The target is Group-specific protein from Bacillaceae.

Target sequence: MPEKEKVLKIKEFSDDIVRKVLHDEYSPDAHSLKNVVELLSRSVYDLSEMYLNDQCNHEETLKGTLAKMKIACNTVDQNRIKTP

Starting binder sequence: SIIKEIIKEIKKTKNPPKKLILYILLIILSLLENPPEEAFDIIEEFLEKLGGPFSKIMKEASKMFSKIRKNN

Structure prediction before any mutation:
Amino acid sequence: MPEKEKVLKIKEFSDDIVRKVLHDEYSPDAHSLKNVVELLSRSVYDLSEMYLNDQCNHEETLKGTLAKMKIACNTVDQNRIKTP
Amino acid sequence: SIIKEIIKEIKKTKNPPKKLILYILLIILSLLENPPEEAFDIIEEFLEKLGGPFSKIMKEASKMFSKIRKNN
């Protein structure tokens, strides 16, 4: 997957997480909240490091970020209270 | 824009867990897009208030946003 496509996918996961969190039905337990916050915070670190460190491997960094965003999105999905 | 929607909800919400996640998502999307200046102000305020173990991670983000902001 080209670098541009990975960036676009990361944005798509971010958009998805935002929309789910903005929904009034989002009510995570403390453990799941910590996991989501940790995954998202590590994603911030990865993206920041990529821009600050000239020696950073963009492909590997974006691959790792994409994986973390996917897991965070799945965790948010699992923690939603669904309306019947 | 979704960044504008995030900013609106951050200002309205009384749900601290939701607000925290929205701040972090604002940071992620602002790194990936050209955010409005209001986004930078909100991010800097959040990073200044942040303590504990997450502050190290977010200090790297603060350095990056300062660099982006100067280049704009």

All structures and effects on binding described here are computed, not measured.

## Round 1: A61→T

Problem: The starting binder is our first template. What does A61→T do in its helix 4?

Solution: Predicted affinity falls, so the template stays. Alanine lightly touches target V44 and S48, while the threonine variant cannot be placed reliably. A larger, branched side chain may crowd this spot.

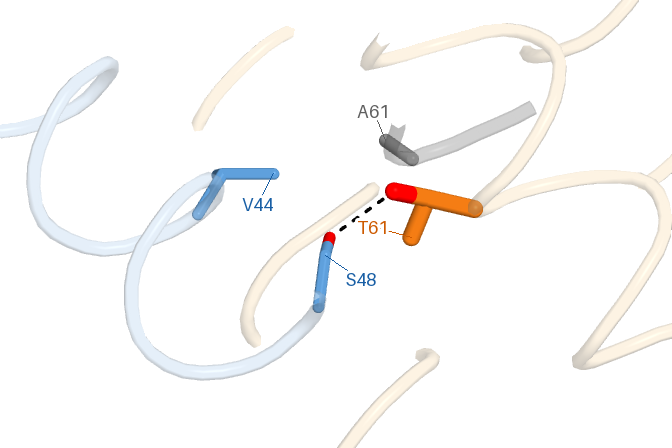
A61→T beside target V44 and S48, with the old side chain gray, the new one orange and target residues blue. Dashes in these pictures mark polar contacts in a single prediction; the discussion ignores those that don't recur across predictions.

## Round 2: K18→Y

Problem: How does K18→Y fare in binder helix 2?

Solution: Predicted affinity is far lower, and lysine stays. K18 lies against target V21 and L22, but the variant has no dependable pose. Perhaps a rigid ring cannot follow the surface as flexible lysine does.

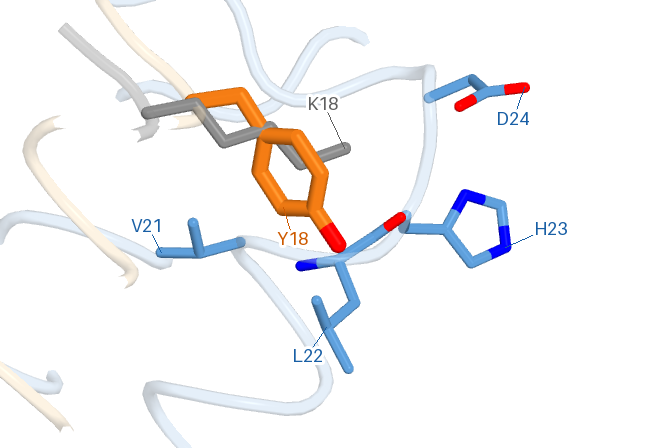
K18→Y laid onto the template's pose, near target V21, L22 and H23.

## Round 3: I2→L

Problem: I2→L moves a side-chain branch in binder helix 1. Does it matter?

Solution: Predicted affinity rises, and L2 enters the template. Isoleucine meets target D15 and V18, whereas leucine meets S14 and D15. Binder E5 gains a salt bridge to target R19 but also approaches the like-charged D15, so the source of the gain is uncertain.

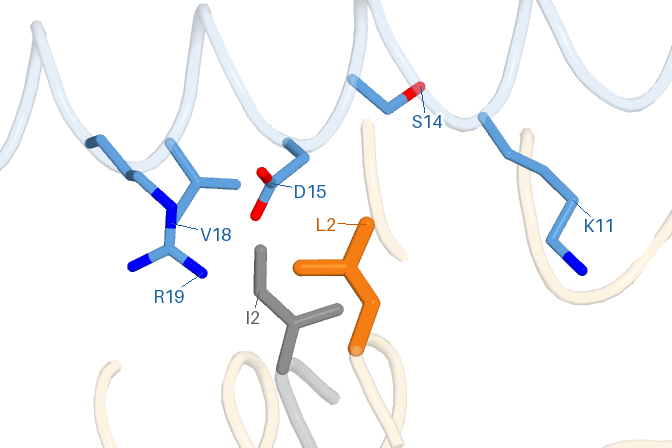
I2→L near target S14, D15, V18 and R19.

## Round 4: I28→K

Problem: What follows when I28→K puts a charge in binder helix 2?

Solution: The edit is computed to be strongly unfavorable and is dropped. Isoleucine rests against target L40, S43 and V44; with lysine, the pose is uncertain. Burying a charge in this mostly nonpolar patch is probably costly.

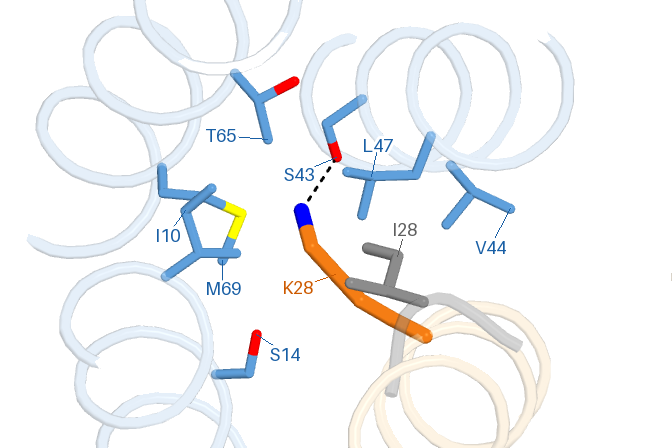
I28→K among target S43, V44, L47 and M69.

## Round 5: L29→W

Problem: Next along the helix, what does L29→W do?

Solution: Predicted affinity decreases sharply, leaving the template unchanged. Leucine contacts target K11 and S14, and no reliable complex emerges with tryptophan. Its double ring may be too bulky to lie against this target helix.

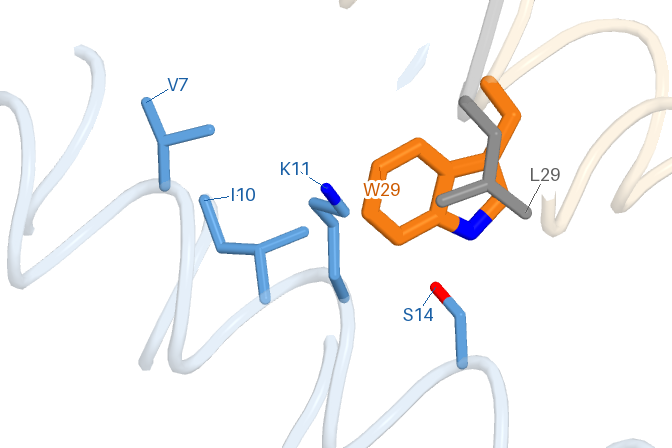
L29→W overlaid on the template's pose, near target K11 and S14.

## Round 6: K67→I

Problem: K67→I removes a charge from binder helix 4. What would you expect?

Solution: Predicted affinity is about the same, and the template keeps K67. Lysine has no consistent target contact here, and isoleucine only grazes target L52, probably burying too little surface to matter.

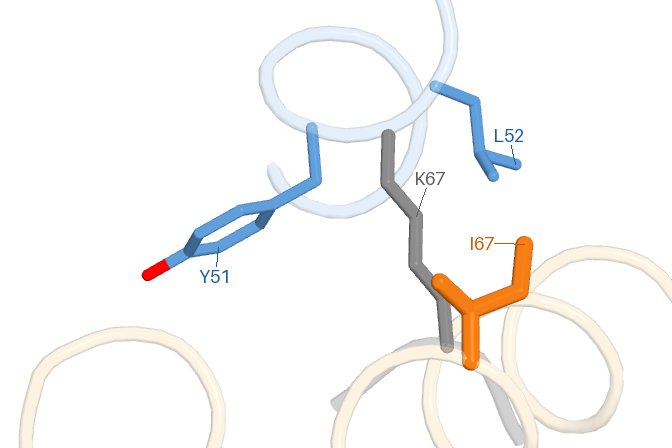
K67→I beside target Y51 and L52.

## Round 7: I24→Q/K56→S

Problem: What comes of I24→Q/K56→S, in binder helices 2 and 4?

Solution: Predicted affinity is essentially unchanged, and neither edit is kept. Glutamine preserves isoleucine's contacts with target V37 and L40 and adds hydrogen bonds to S41 and the V37 backbone. Those bonds may only repay the cost of taking an amide out of water. Binder position 56 has no lasting target contact either way.

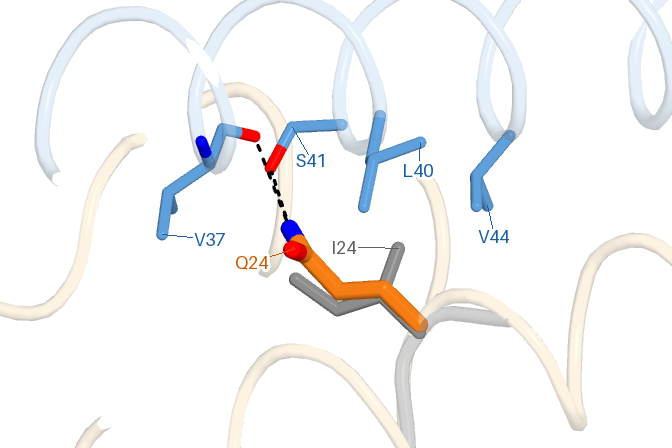
I24→Q near target V37, L40 and S41.

## Round 8: I28→L

Problem: I28→L exchanges isomers in binder helix 2. How does the prediction respond?

Solution: Predicted affinity falls steeply, so I28 remains. Leucine still meets target V44 but trades L40 and S43 for S14 and M69, and binder E5 loses its salt bridge to target R19. This site appears to select for shape as well as hydrophobicity.

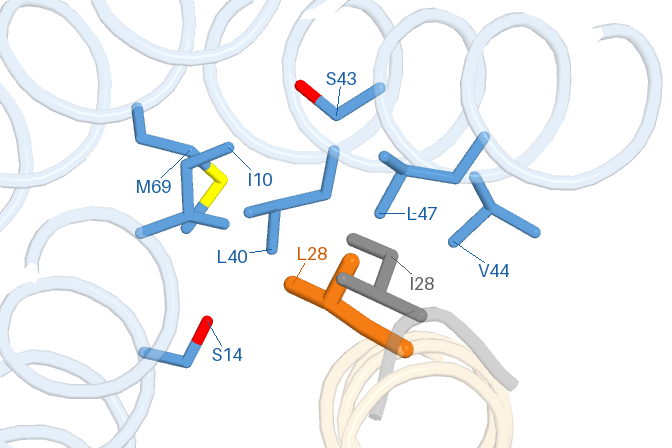
I28→L among target S14, L40, S43, V44 and M69.

## Round 9: F54→L/E60→S

Problem: F54→L/E60→S shrinks two side chains in binder helix 4. With what result?

Solution: The pair is computed to be favorable and joins the template. Phenylalanine only brushes target S41, whereas leucine settles against V37. Binder position 60 shifts from target Y45 to E49, with which serine forms a hydrogen bond. Removing a negative charge near E49 plausibly helps, but neither edit can be credited alone.

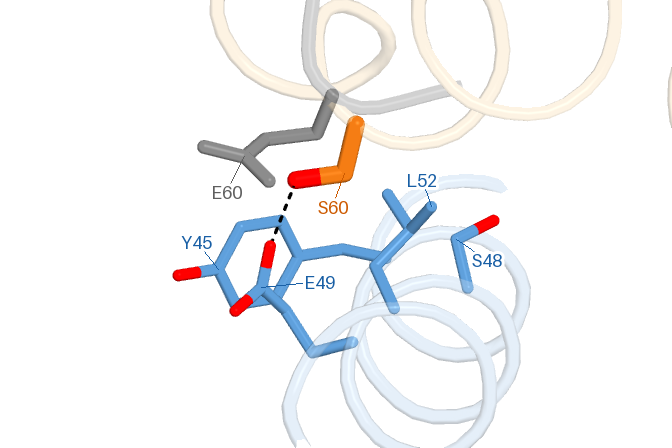
E60→S near target Y45 and E49.

## Round 10: I24→W/L29→Q

Problem: How does binder helix 2 take I24→W/L29→Q?

Solution: Predicted affinity is much lower, and both edits are discarded. Tryptophan keeps target L40 but exchanges V37 for S41 and V44. Where leucine touches target S14, glutamine hydrogen-bonds to S14 and D15 and meets V18. Meanwhile binder L54 loses target V37, and binder I57 and M58 lose target S41, suggesting that helix 4 is displaced.

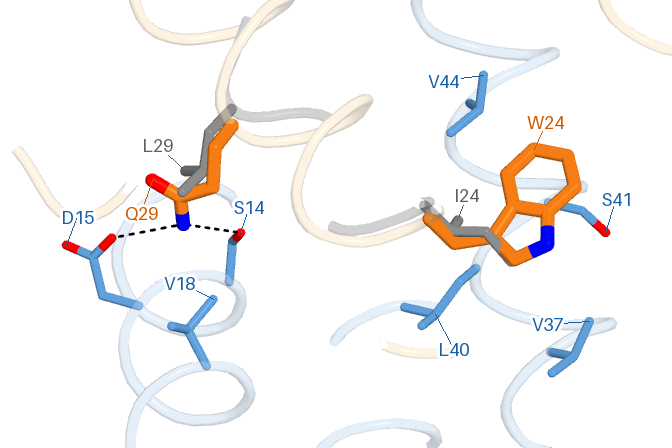
I24→W/L29→Q with target S14, D15, V37, L40 and S41.

## Round 11: I57→L/M64→Q

Problem: What is the effect of I57→L/M64→Q in binder helix 4?

Solution: Predicted affinity decreases greatly, and the template stands. I57 contacts target S41, and M64 lies against target Y51 and L52; the variant has no trustworthy pose. A polar amide may suit those last two poorly, though either edit could be responsible.

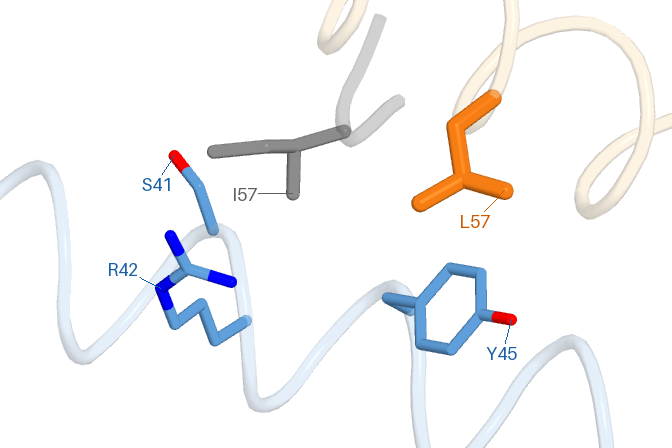
I57→L laid onto the template's pose, near target S41, R42 and Y45.

## Round 12: L32→F

Problem: L32→F places a ring at the end of binder helix 2. What happens?

Solution: Predicted affinity increases, and F32 is carried forward. The ring keeps leucine's contacts with target I10 and K11 while giving up L47. Elsewhere, binder L29, M64 and I68 gain target V18, S48 and Y51, respectively, so the whole binder may sit more snugly.

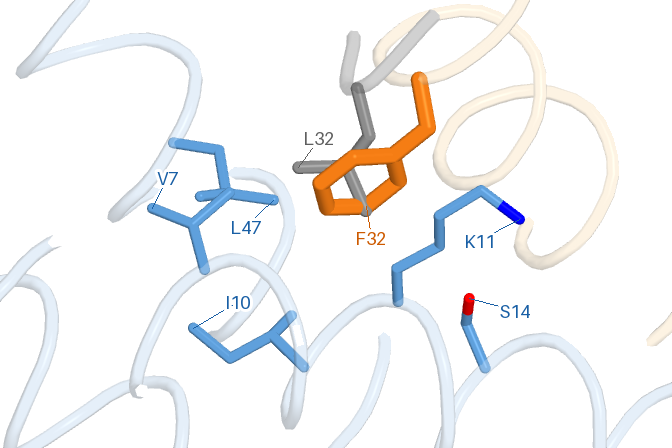
L32→F near target V7, I10, K11 and L47.

## Round 13: I6→F/P17→M

Problem: Where does I6→F/P17→M, in binder helices 1 and 2, take us?

Solution: The pair is computed to be highly unfavorable and is set aside. In the template, I6 meets target V18 and P17 meets target L33. The variant's placement is unresolved, so contacts cannot tell us which edit does the harm.

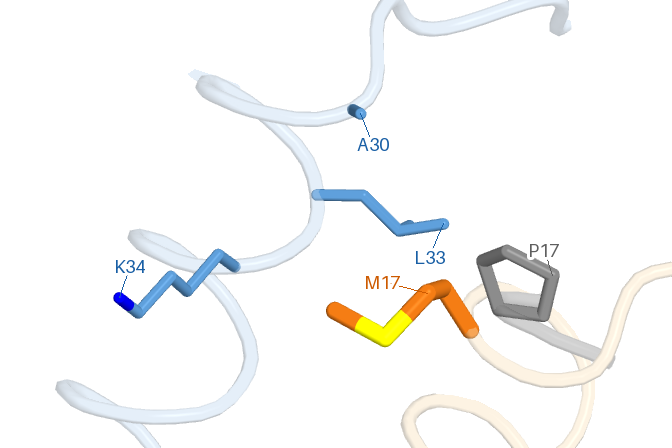
P17→M near target A30, L33 and K34.

## Round 14: L29→V/E48→K

Problem: What about L29→V/E48→K, in binder helices 2 and 3?

Solution: Predicted affinity is higher, and the template takes both edits. Leucine presses on target S14 and V18, while valine only skims these and D15. Binder position 48 makes no stable target contact before or after, and binder S60 loses its hydrogen bond to target E49. The contacts do not explain this gain.

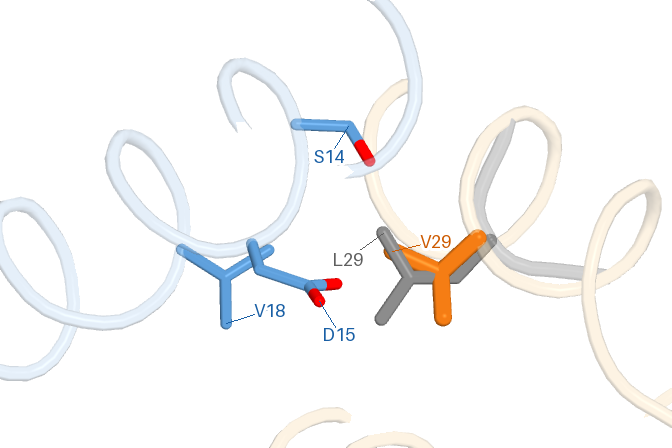
L29→V beside target S14, D15 and V18.

## Round 15: L22→F/L54→M

Problem: How does L22→F/L54→M, in binder helices 2 and 4, compare with the template?

Solution: Predicted affinity is lower, so both leucines stay. Phenylalanine extends the contact with target V21 to V18 and L22, and methionine retains target V37. However, binder L2, I21 and L25 lose target V18, Y26 and V21, respectively. Local gains may come at the neighbors' expense.

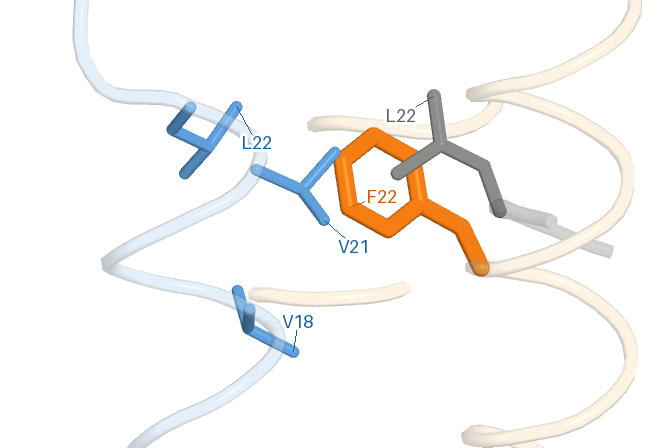
Binder L22→F facing target V18, V21 and L22.

## Round 16: P17→E/L25→V

Problem: What do you predict for P17→E/L25→V in binder helix 2?

Solution: Predicted affinity decreases, and the pair is not adopted. Glutamate, like proline, touches target L33. Leucine spans target I17, V18, V21 and L40, but valine reaches only S14 and V18. Lost hydrophobic packing is a likely cause, although the glutamate may contribute.

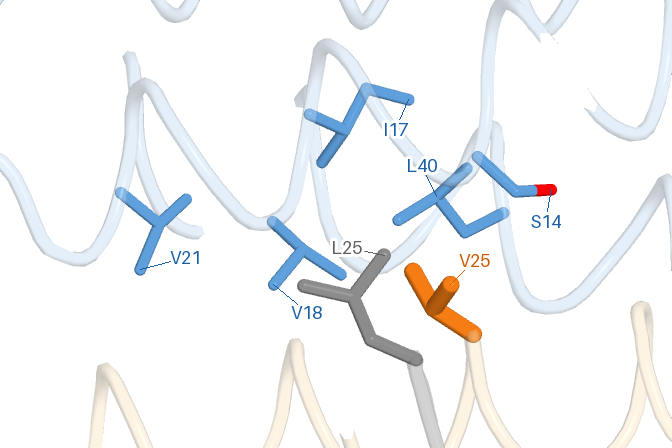
L25→V among target S14, I17, V18, V21 and L40.

## Round 17: E9→W

Problem: E9→W swaps an acid for an aromatic in binder helix 1. How does it fare?

Solution: Predicted affinity falls sharply, and E9 stays. Both side chains contact target L22, but binder L2, I21 and L22 lose target V18, Y26 and V21, respectively. Other contacts form, so the ring may be shifting the binder into a poorer fit.

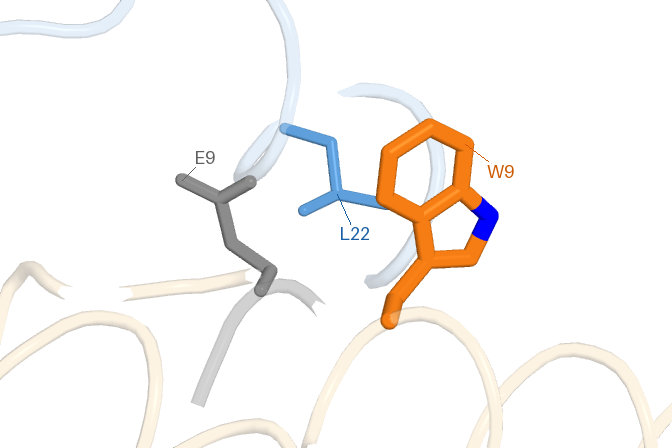
E9→W beside target L22.

## Round 18: I21→K/I24→R

Problem: What do the long, basic side chains of I21→K/I24→R do in binder helix 2?

Solution: They are computed to be very unfavorable, and the template is retained. I21 nestles among target V21, Y26, L33 and V36, and I24 covers target V37 and L40. The variant finds no convincing pose, probably because this nonpolar surface cannot compensate buried charges.

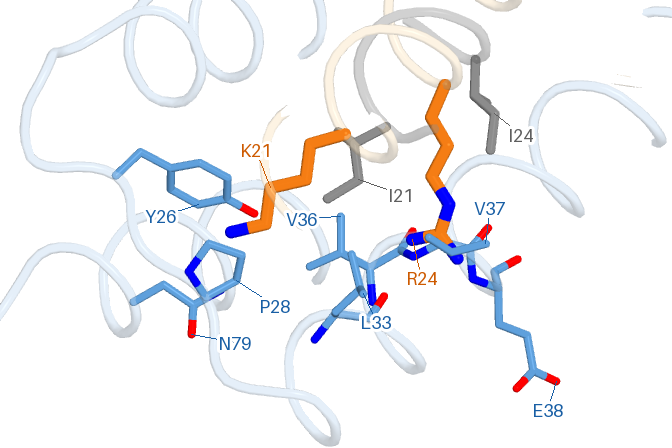
I21→K/I24→R overlaid on the template's pose, near target Y26, L33, V36 and V37.

## Round 19: A61→M

Problem: What does A61→M, with its flexible side chain, do in binder helix 4?

Solution: Predicted affinity is far lower, so alanine remains. Its light touch on target V44 and S48 gives way to methionine's packing against S41 and V44. Yet binder L54, I57 and M58 lose target V37, R42 and S41, respectively. As with threonine, added bulk may keep the helix from seating.

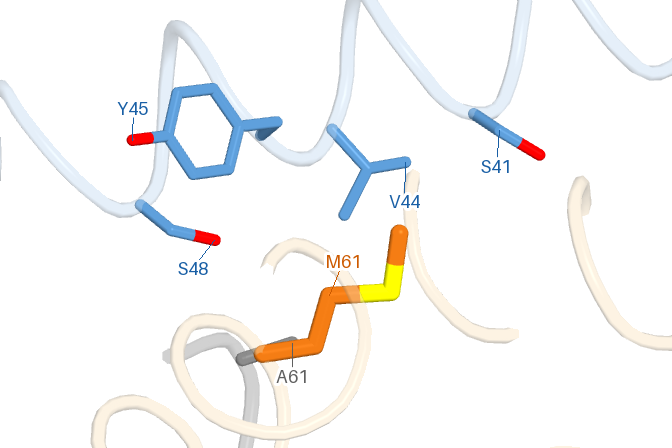
A61→M near target S41, V44, Y45 and S48.

## What the target wants

The best design carries I2→L/L29→V/L32→F/E48→K/F54→L/E60→S, and its predicted affinity is far higher than the starting binder's, with a confidently modelled interface.

Final binder sequence: SLIKEIIKEIKKTKNPPKKLILYILLIIVSLFENPPEEAFDIIEEFLKKLGGPLSKIMKSASKMFSKIRKNN

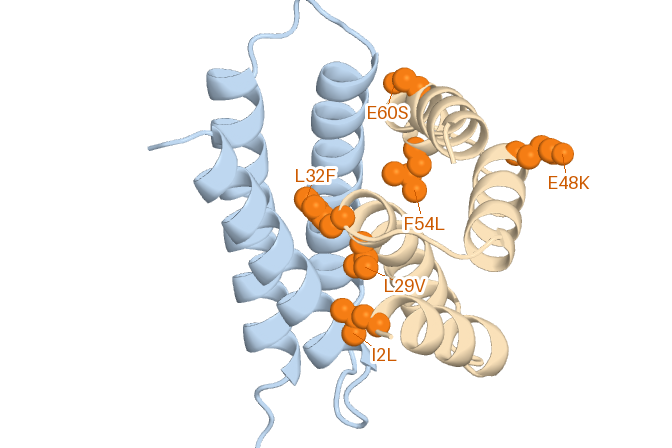
The final complex, with the target pale blue, the binder pale orange and side chains that differ from the start as orange spheres.

The predictions favor a closely fitted hydrophobic face on binder helix 2. I21 sits among target V21, Y26, L33 and V36; L25 spans target I17, V18, V21 and L40; I28, strongly preferred over leucine, meets target L40, V44 and M69; and aromatic F32 covers target V7, I10 and K11. Binder I24 lies on target V37 and L40, where glutamine also appears tolerated.

On one flank, the predictions favor binder L2 and I6 against target V18, with E9 and K18 beside target L22 and V21. On the other, they favor a small alanine at binder position 61 and M64 against target Y51 and L52. The smaller binder residues V29, L54 and S60 are supported only as parts of paired edits.

The computed results argue against positive charge at binder position 28 or at 21 and 24 together, large rings at 9, 18 and 29, and extra bulk at 61. A side chain that gains contacts can still lower predicted affinity, so check what its neighbors lose.